# Side-chain swaps in a nanobody against a polymerase beta nucleotidyltransferase domain

The target was a bacterial polymerase beta nucleotidyltransferase domain-containing protein.

Target sequence: MQIIADTLRPYAKKITTIGLFGSRATGTYRENSDIDLVLYGTLDENDVDHLHTLFEESSLPVKVDVMAYHLIDYPPLKAHVTAVMRPLFSKGNDFDPL

Starting nanobody, numbered sequentially along the chain: QVQLVESGGGLVQAGGSLRLSCAASRRISYRYIMAWFRQAPGKEREFVAKIRLRDDETTYGDSVKGRFTISRDKGKNTVYLQMDSLKPEDTAVYYCAAFHELFDAENPNEAEYWGQGTQVTVSS

Predicted complex (target, then binder):
Amino acid sequence: MQIIADTLRPYAKKITTIGLFGSRATGTYRENSDIDLVLYGTLDENDVDHLHTLFEESSLPVKVDVMAYHLIDYPPLKAHVTAVMRPLFSKGNDFDPL
Amino acid sequence: QVQLVESGGGLVQAGGSLRLSCAASRRISYRYIMAWFRQAPGKEREFVAKIRLRDDETTYGDSVKGRFTISRDKGKNTVYLQMDSLKPEDTAVYYCAAFHELFDAENPNEAEYWGQGTQVTVSS
């Protein structure tokens, strides 16, 4: 998780909540499963593209997929994310910035 | 917002070949499946082929298996459909589509993005 937080840090002011979805949120994952992140906030599409690059260059041993919640255009996907998302960090908690 | 733009359609004689391209305006996550569908006049959209971006696994509709090949250029956000041994019944508008892997990429109602289509006409 610290590598994830370090990778997201350049965008901390544009992120209000970091969430998991996919197999890691539903408990069906294996140790080598990819990580599906959903980010709430004000990220634009270029920010998301840059985050994909940062995660590819990171030292994480698994792949990380990144979505910005407000940029999801397909309502069934947005509904699925809302239903299964598990928050890792939200602004309004006494949390260090990412 | 991803825009998908198909190209490469045209008129070809039966037994000929065409190569379709689908260019995406932005990077598409490896969590997606890219697919080709086709629609002949008066018919519903028919699944043609799909490629899973995570590992390039491919699946084909029965009517095109062995004649069509889906592939992609990992560096250029582009998916291809090589169509060989074309038949008059392959005449249709061909559409590129993108699906998140959570959804059924053989069901056209579950696509997140669609291209505008490119016409393929196979003369006898």
């Amino acid at each position: 998780m610290q590598i994830i937080a370090d990778t997201l840090r350049p965008y901390a002011k544009k992120i209000t909540t970091i969430g998991l979805f996919g197999s890691r949120a539903t408990g069906t994952y294996r140790e080598n499963s990819d990580i599906d992140l959903v980010l709430y906030g004000t990220l634009d599409e270029n920010d998301v593209d840059h985050l994909h690059t940062l995660f590819e260059e990171s030292s994480l041993p698994v792949k990380v997929d990144v979505m910005a919640y407000h940029l999801i255009d397909y309502p069934p996907l947005k509904a699925h994310v809302t239903a299964v998302m598990r928050p890792l960090f939200s602004k309004g908690n006494d949390f260090d910035p990412l | 917002q991803v825009q998908l733009v198909e190209s490469g359609g045209g008129l070809v004689q039966a037994g000929g070949s065409l190569r379709l391209s689908c260019a995406a305006s932005r990077r598409i996550s490896y969590r997606y499946i890219m697919a080709w569908f086709r629609q002949a006049p008066g018919k519903e959209r028919e699944f043609v082929a799909k490629i899973r971006l995570r590992d390039d696994e491919t699946t084909y509709g029965d009517s095109v298996k062995g004649r069509f090949t889906i592939s992609r250029d990992k560096g250029k956000n582009t998916v291809y459909l090589q169509m060989d041994s074309l038949k008059p019944e392959d005449t249709a508008v061909y559409y590129c589509a993108a699906f998140h892997e959570l959804f059924d990429a053989e069901n056209p109602n579950e696509a997140e993005y669609w291209g505008q289509g490119t016409q393929v006409t196979v003369s006898s």

All structures and binding outcomes here were computed, with no affinity measurements behind them.

## F103L

The first mutant carried F103L in CDR3, where the binder's Phe103 rested against Tyr74, Pro76 and Leu77 of the target. The swap was predicted to destabilize the complex severely. No reliable binding pose emerged, so the mutant's contacts were unknown. Leucine is hydrophobic too, but it probably could not cover this patch as a broad, flat ring did.

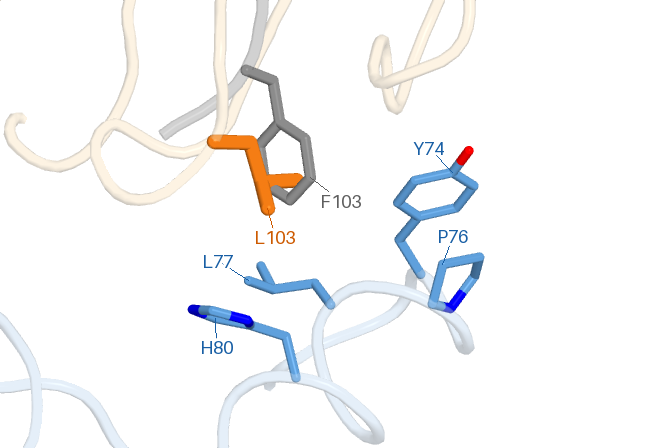
F103L beside target Tyr74, Pro76, Leu77 and His80, with the old side chain in gray, the new one in orange and target residues in blue. Dashes in these pictures mark polar contacts in a single prediction; the discussion ignores those that don't recur across predictions.

## Y30N and E112K

In CDR1, Tyr30 hydrogen-bonded to the target's Asp34 and lay against Asp34, Lys63 and Asp65, while Glu112 in CDR3 leaned on target Tyr74. With Y30N and E112K together, the mutant came out far behind in the prediction. Its placement on the target was uncertain. Losing the ring at 30 may have been costly, but the charge reversal at 112 could also have contributed.

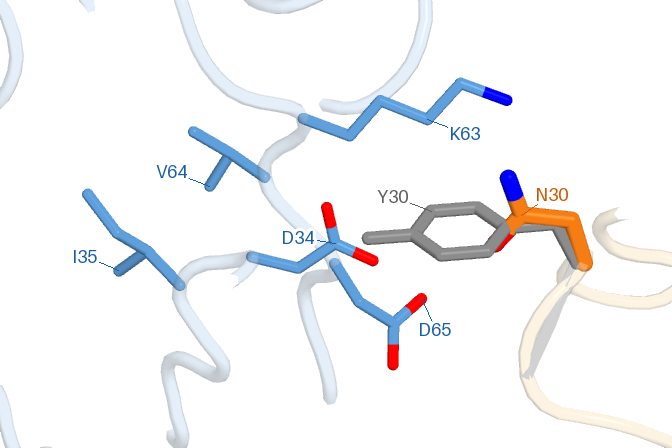
Y30N overlaid on the parent's pose, near target Asp34, Ile35, Lys63, Val64 and Asp65.

## L102V and F103R

These swaps replaced CDR3 neighbors: Leu102, which touched the target's helical His80, and Phe103, which covered target Tyr74, Pro76 and Leu77. A much weaker binder was expected, and the model found no dependable pose. Valine has less reach than leucine, and arginine brings charge to a largely nonpolar patch. Either could have been responsible.

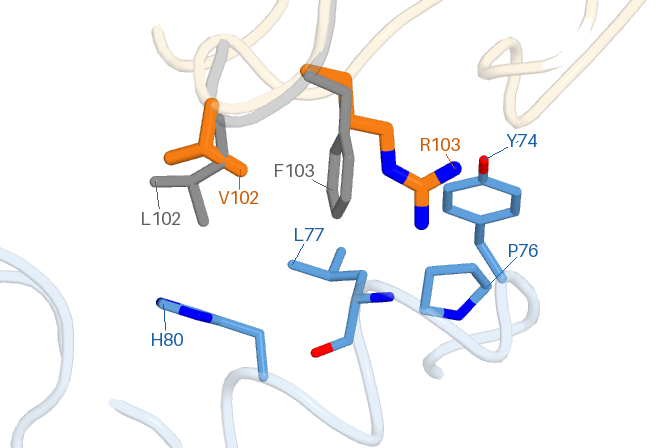
F103R and L102V overlaid on the parent's pose, with target Tyr74, Pro76, Leu77 and His80.

## R31K

Arg31 in CDR1 formed salt bridges with the target's Asp34 and Asp36 and lay against Asp65. R31K was predicted to stabilize the complex, and this mutant became the parent sequence. Lys31 kept the same contacts, as suits a positive side chain facing clustered aspartates. Those contacts did not explain the gain.

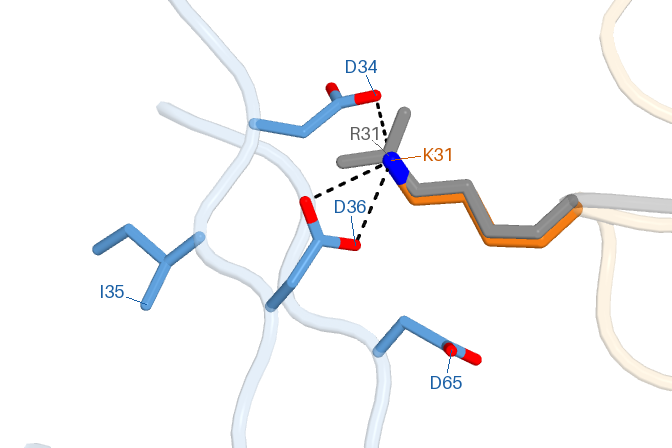
R31K among target Asp34, Ile35, Asp36 and Asp65.

## F103V

F103V put a small, branched side chain in place of the ring that met target Tyr74, Pro76 and Leu77. The prediction placed it far behind the parent sequence, without a trustworthy pose. Taken with F103L, this suggested that hydrophobicity alone was insufficient and that the patch needed phenylalanine's size or shape.

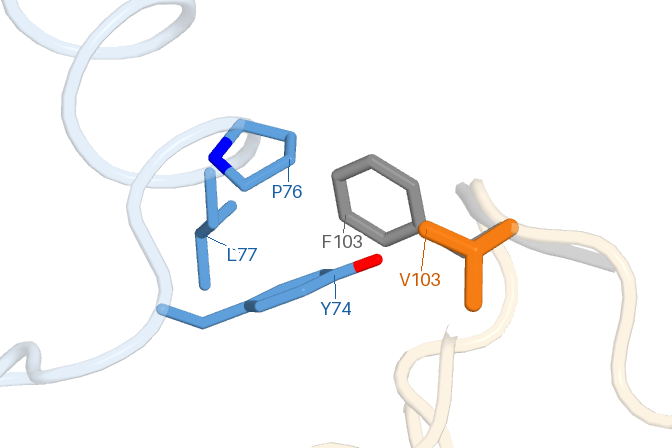
F103V with target Tyr74, Pro76 and Leu77.

## R27Y and L102Q

Arg27 in CDR1 lay against His52 and hydrogen-bonded to Thr53, both on a target helix, and the binder's Leu102 touched target His80. The mutant combining R27Y and L102Q was expected to be a weaker binder. It could not be placed with confidence. Tyrosine lacks arginine's charge and flexibility near the target's acidic Asp49 and Glu56, and glutamine makes position 102 polar, but their effects could not be separated.

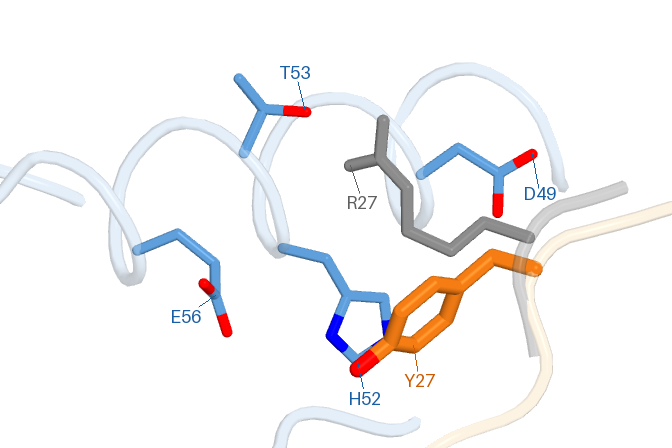
R27Y near target Asp49, His52, Thr53 and Glu56.

## R27L and L102P

The same binder positions were changed to R27L and L102P, replacing the arginine beside target His52 and Thr53 and the leucine beside His80. This pair was predicted to destabilize the complex greatly, and the pose was again unresolved. Leucine's side chain cannot hydrogen-bond to Thr53, and proline may have distorted CDR3 right next to Phe103. Neither swap was tested alone.

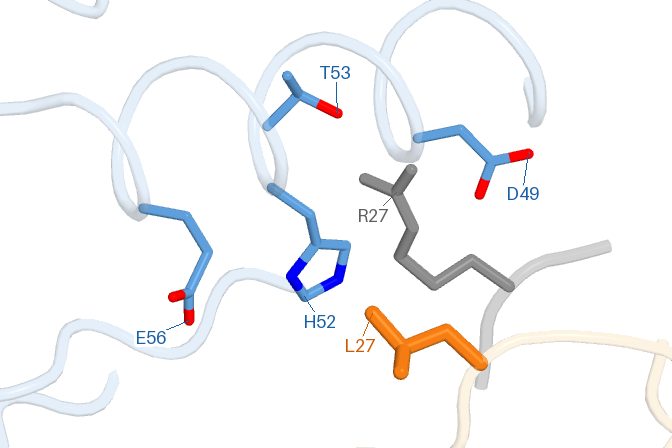
R27L near target Asp49, His52, Thr53 and Glu56.

## I33Y and E112Q

Ile33 in CDR1 had no persistent contact with the target, whereas Glu112 leaned on target Tyr74. The mutant with I33Y and E112Q came out ahead in the prediction, and both swaps entered the parent sequence. Gln112 kept the Tyr74 contact and added a hydrogen bond to target Asp73. An amide can donate such a bond and avoids the repulsion between carboxylates, which plausibly helped. Tyr33 made no lasting target contact, though an indirect contribution remained possible.

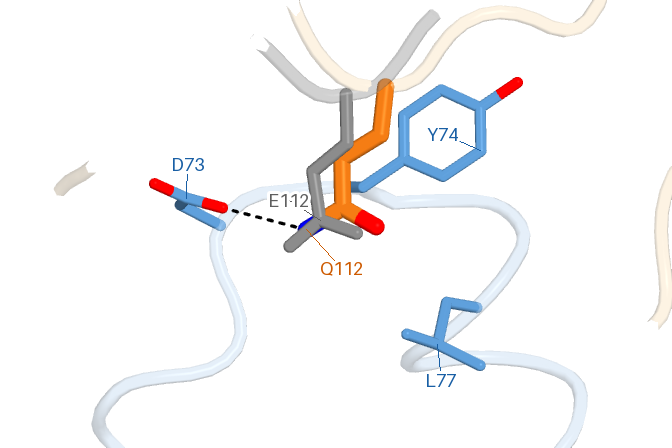
E112Q beside target Asp73, Tyr74 and Leu77.

## F103D and Q112Y

F103D replaced the ring over target Tyr74, Pro76 and Leu77, and Q112Y replaced the glutamine that engaged Asp73 and Tyr74. The result was expected to be a far weaker binder. No credible pose was obtained. A short, charged aspartate probably suited the nonpolar patch poorly, in line with the earlier swaps at 103, so little could be concluded about Tyr112.

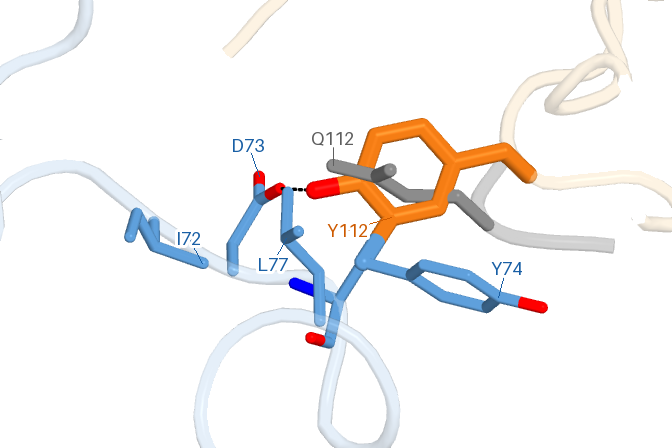
Q112Y with target Ile72, Asp73, Tyr74 and Leu77.

## Y30F and K31R

In the parent sequence, Tyr30 lay against target Asp34, Lys63 and Asp65, now without a hydrogen bond. Lys31 formed salt bridges with target Asp34 and Asp36 and touched Asp65. Together, Y30F and the reversion K31R were predicted to stabilize the complex, and both were carried forward.

Phe30 retained the tyrosine's contacts and also reached target Val64. Arg31 kept the Asp36 salt bridge and the Asp65 contact, but lacked the bridge to Asp34. The ring may have settled more snugly without its hydroxyl. Because lysine had earlier been favored at 31, Y30F was the more tempting explanation, but the pair did not isolate it.

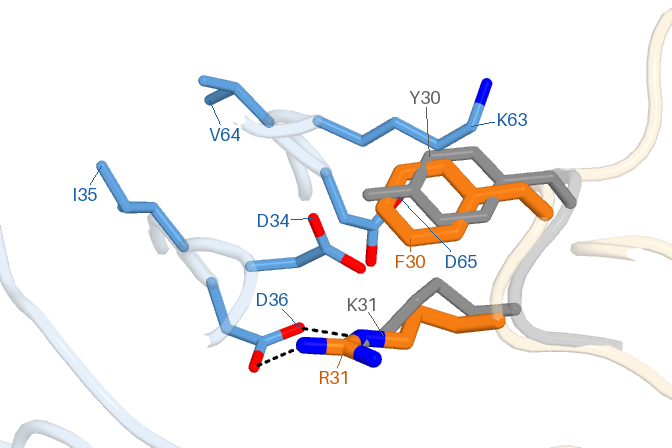
Y30F and K31R with target Asp34, Ile35, Asp36, Lys63, Val64 and Asp65.

## F30S

F30S removed the binder ring that spanned target Asp34, Lys63, Val64 and Asp65. It fell far behind in the prediction. Ser30 only grazed Lys63. Although this surface is rich in charged residues, it seemed to need a large side chain lying across it, which a small polar one could not supply.

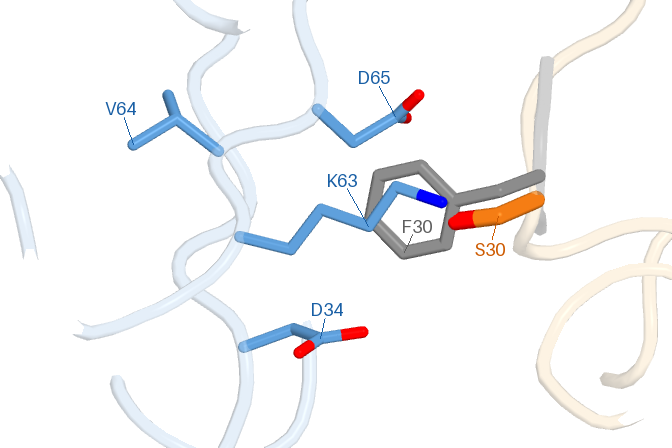
F30S with target Asp34, Lys63, Val64 and Asp65.

## A105S

Ala105 in CDR3 had no regular partner on the target. A105S left predicted binding essentially unchanged, and the parent sequence was retained. Ser105 also stayed clear of the target, so its hydroxyl presumably had nothing to add.

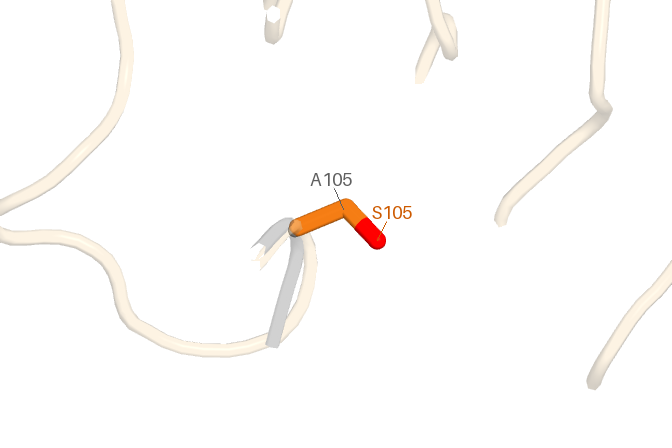
A105S, with no target residue close enough to be drawn.

## H100F

His100 in CDR3 touched the target's Leu77. H100F was predicted to destabilize the complex substantially. Yet Phe100 reached target Phe21 and Met67 as well as Leu77, and the binder's Gln1 gained a contact with target Asp73. These additions did not account for the loss. Histidine's smaller size or polarity may have mattered to the shape of the loop.

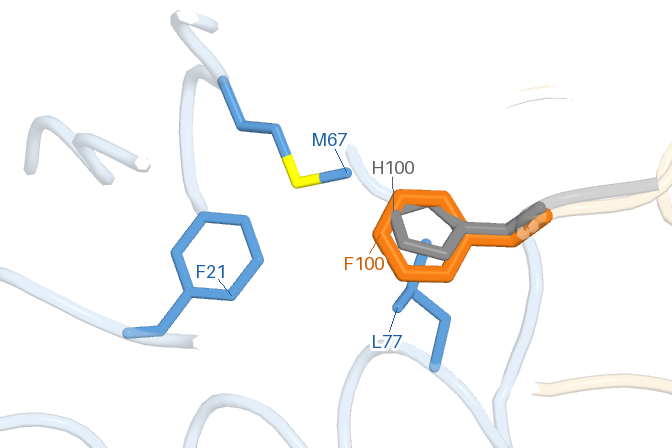
H100F with target Phe21, Met67 and Leu77.

## R26N and Y113V

Arg26 in CDR1 was closely tied to a target helix. It lay along Glu45, formed salt bridges with Glu45 and Asp49, and hydrogen-bonded to Asn46 and the Glu45 backbone. Tyr113 in CDR3 touched and hydrogen-bonded to target Asp73. With R26N and Y113V, a much weaker binder was expected.

Asn26 only brushed the helix, Val113 had no stable target contact, and the binder's Gln112 lost its hydrogen bond to Asp73. Short, neutral asparagine probably could not replace arginine's reach and charge, but the losses at Asp73 could have mattered as well.

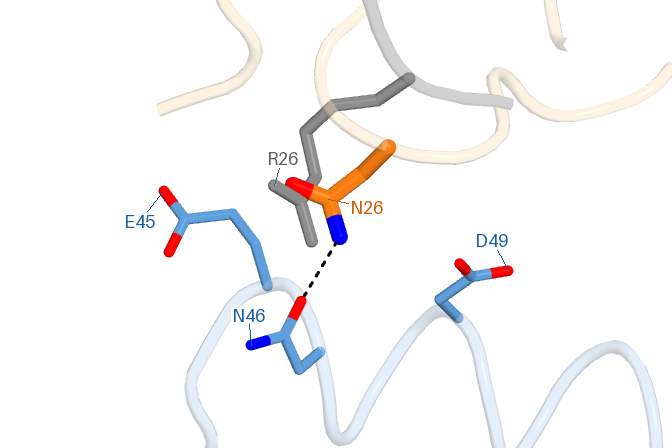
R26N beside target Glu45, Asn46 and Asp49.

## R52S and R54S

R52S and R54S both lay in CDR2. Arg52 had no sustained target contact, while Arg54 formed a salt bridge with target Asp34 and touched Lys63. The mutant came out about level in the prediction and was not adopted. Ser52 remained out of contact, and Ser54 made a backbone hydrogen bond with Lys63. Either that bond compensated or the salt bridge had contributed little.

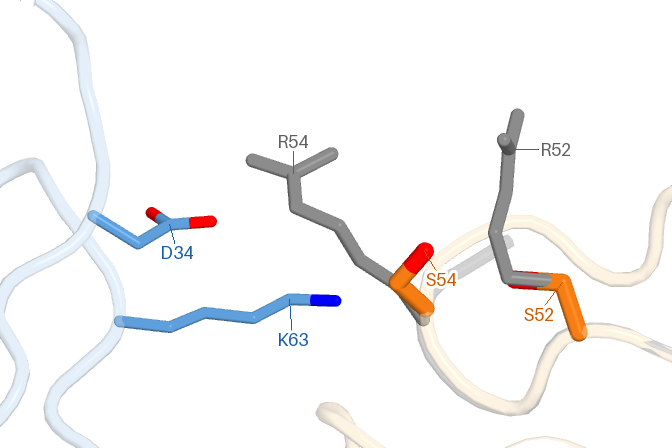
R54S and R52S with target Asp34 and Lys63.

## R52S

R52S was then made alone, at a position where arginine did not consistently touch the target. Predicted stability was about the same, so the parent sequence stood. Ser52 gained no partner. This suggested that the previous result had not hidden large, opposing effects at 52 and 54.

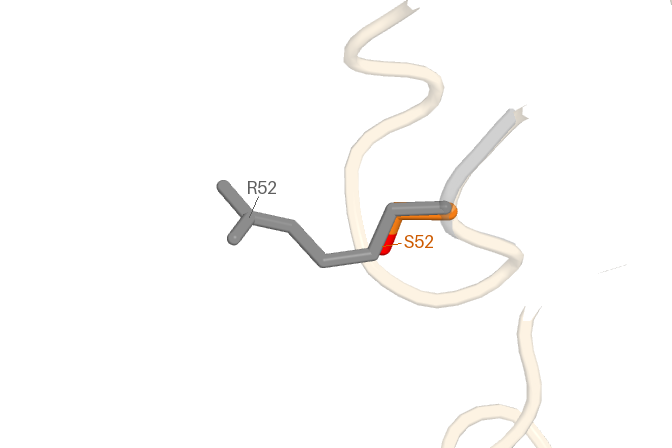
R52S, with no target residue near enough to be shown.

## The resulting design

The best design overall came from the Y30F and K31R mutant. It differed from the start by Y30F, I33Y and E112Q, with position 31 back at arginine. It was expected to be a far stronger binder than the starting nanobody, although its modelled interface was only moderately confident.

Final sequence: QVQLVESGGGLVQAGGSLRLSCAASRRISFRYYMAWFRQAPGKEREFVAKIRLRDDETTYGDSVKGRFTISRDKGKNTVYLQMDSLKPEDTAVYYCAAFHELFDAENPNEAQYWGQGTQVTVSS

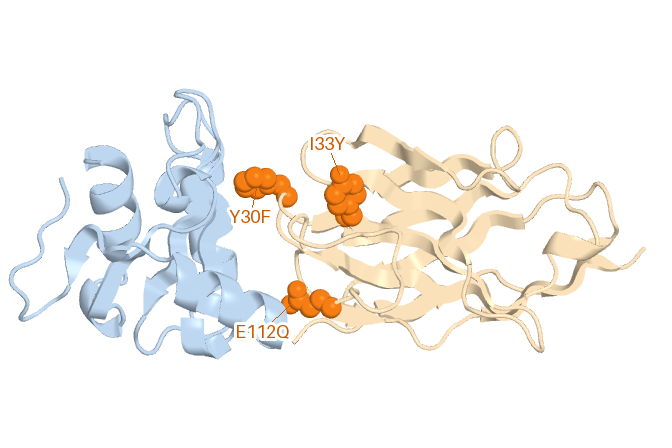
The whole final complex, with the target in pale blue, the binder in pale orange and side chains that differ from the start as orange spheres.

## What the predictions favored for this target

The predictions most clearly favored aromatic rings at binder positions 103 and 30. Phe103 covered target Tyr74, Pro76 and Leu77, where even leucine and valine fared badly. Phe30 spanned target Asp34, Lys63, Val64 and Asp65, where tyrosine also served but serine did not.

The target's acidic surfaces were best met by long, positive side chains. Lysine or arginine at 31 faced the aspartates around Asp36, Arg26 engaged Glu45 and Asp49, and Arg27 reached His52, Thr53 and Glu56. Near target Asp73 and Tyr74, the preferred design used the neutral hydrogen-bond donors Gln112 and Tyr113, with Leu102 against target His80. The evidence for 26, 27, 102, 112 and 113 came only from paired swaps and was less certain.

Serine was tolerated at binder positions 52, 54 and 105 without predicted benefit. The predictions argued against shrinking either aromatic ring, removing the CDR1 positive charges, or exchanging His100 for phenylalanine, despite the extra contacts it made.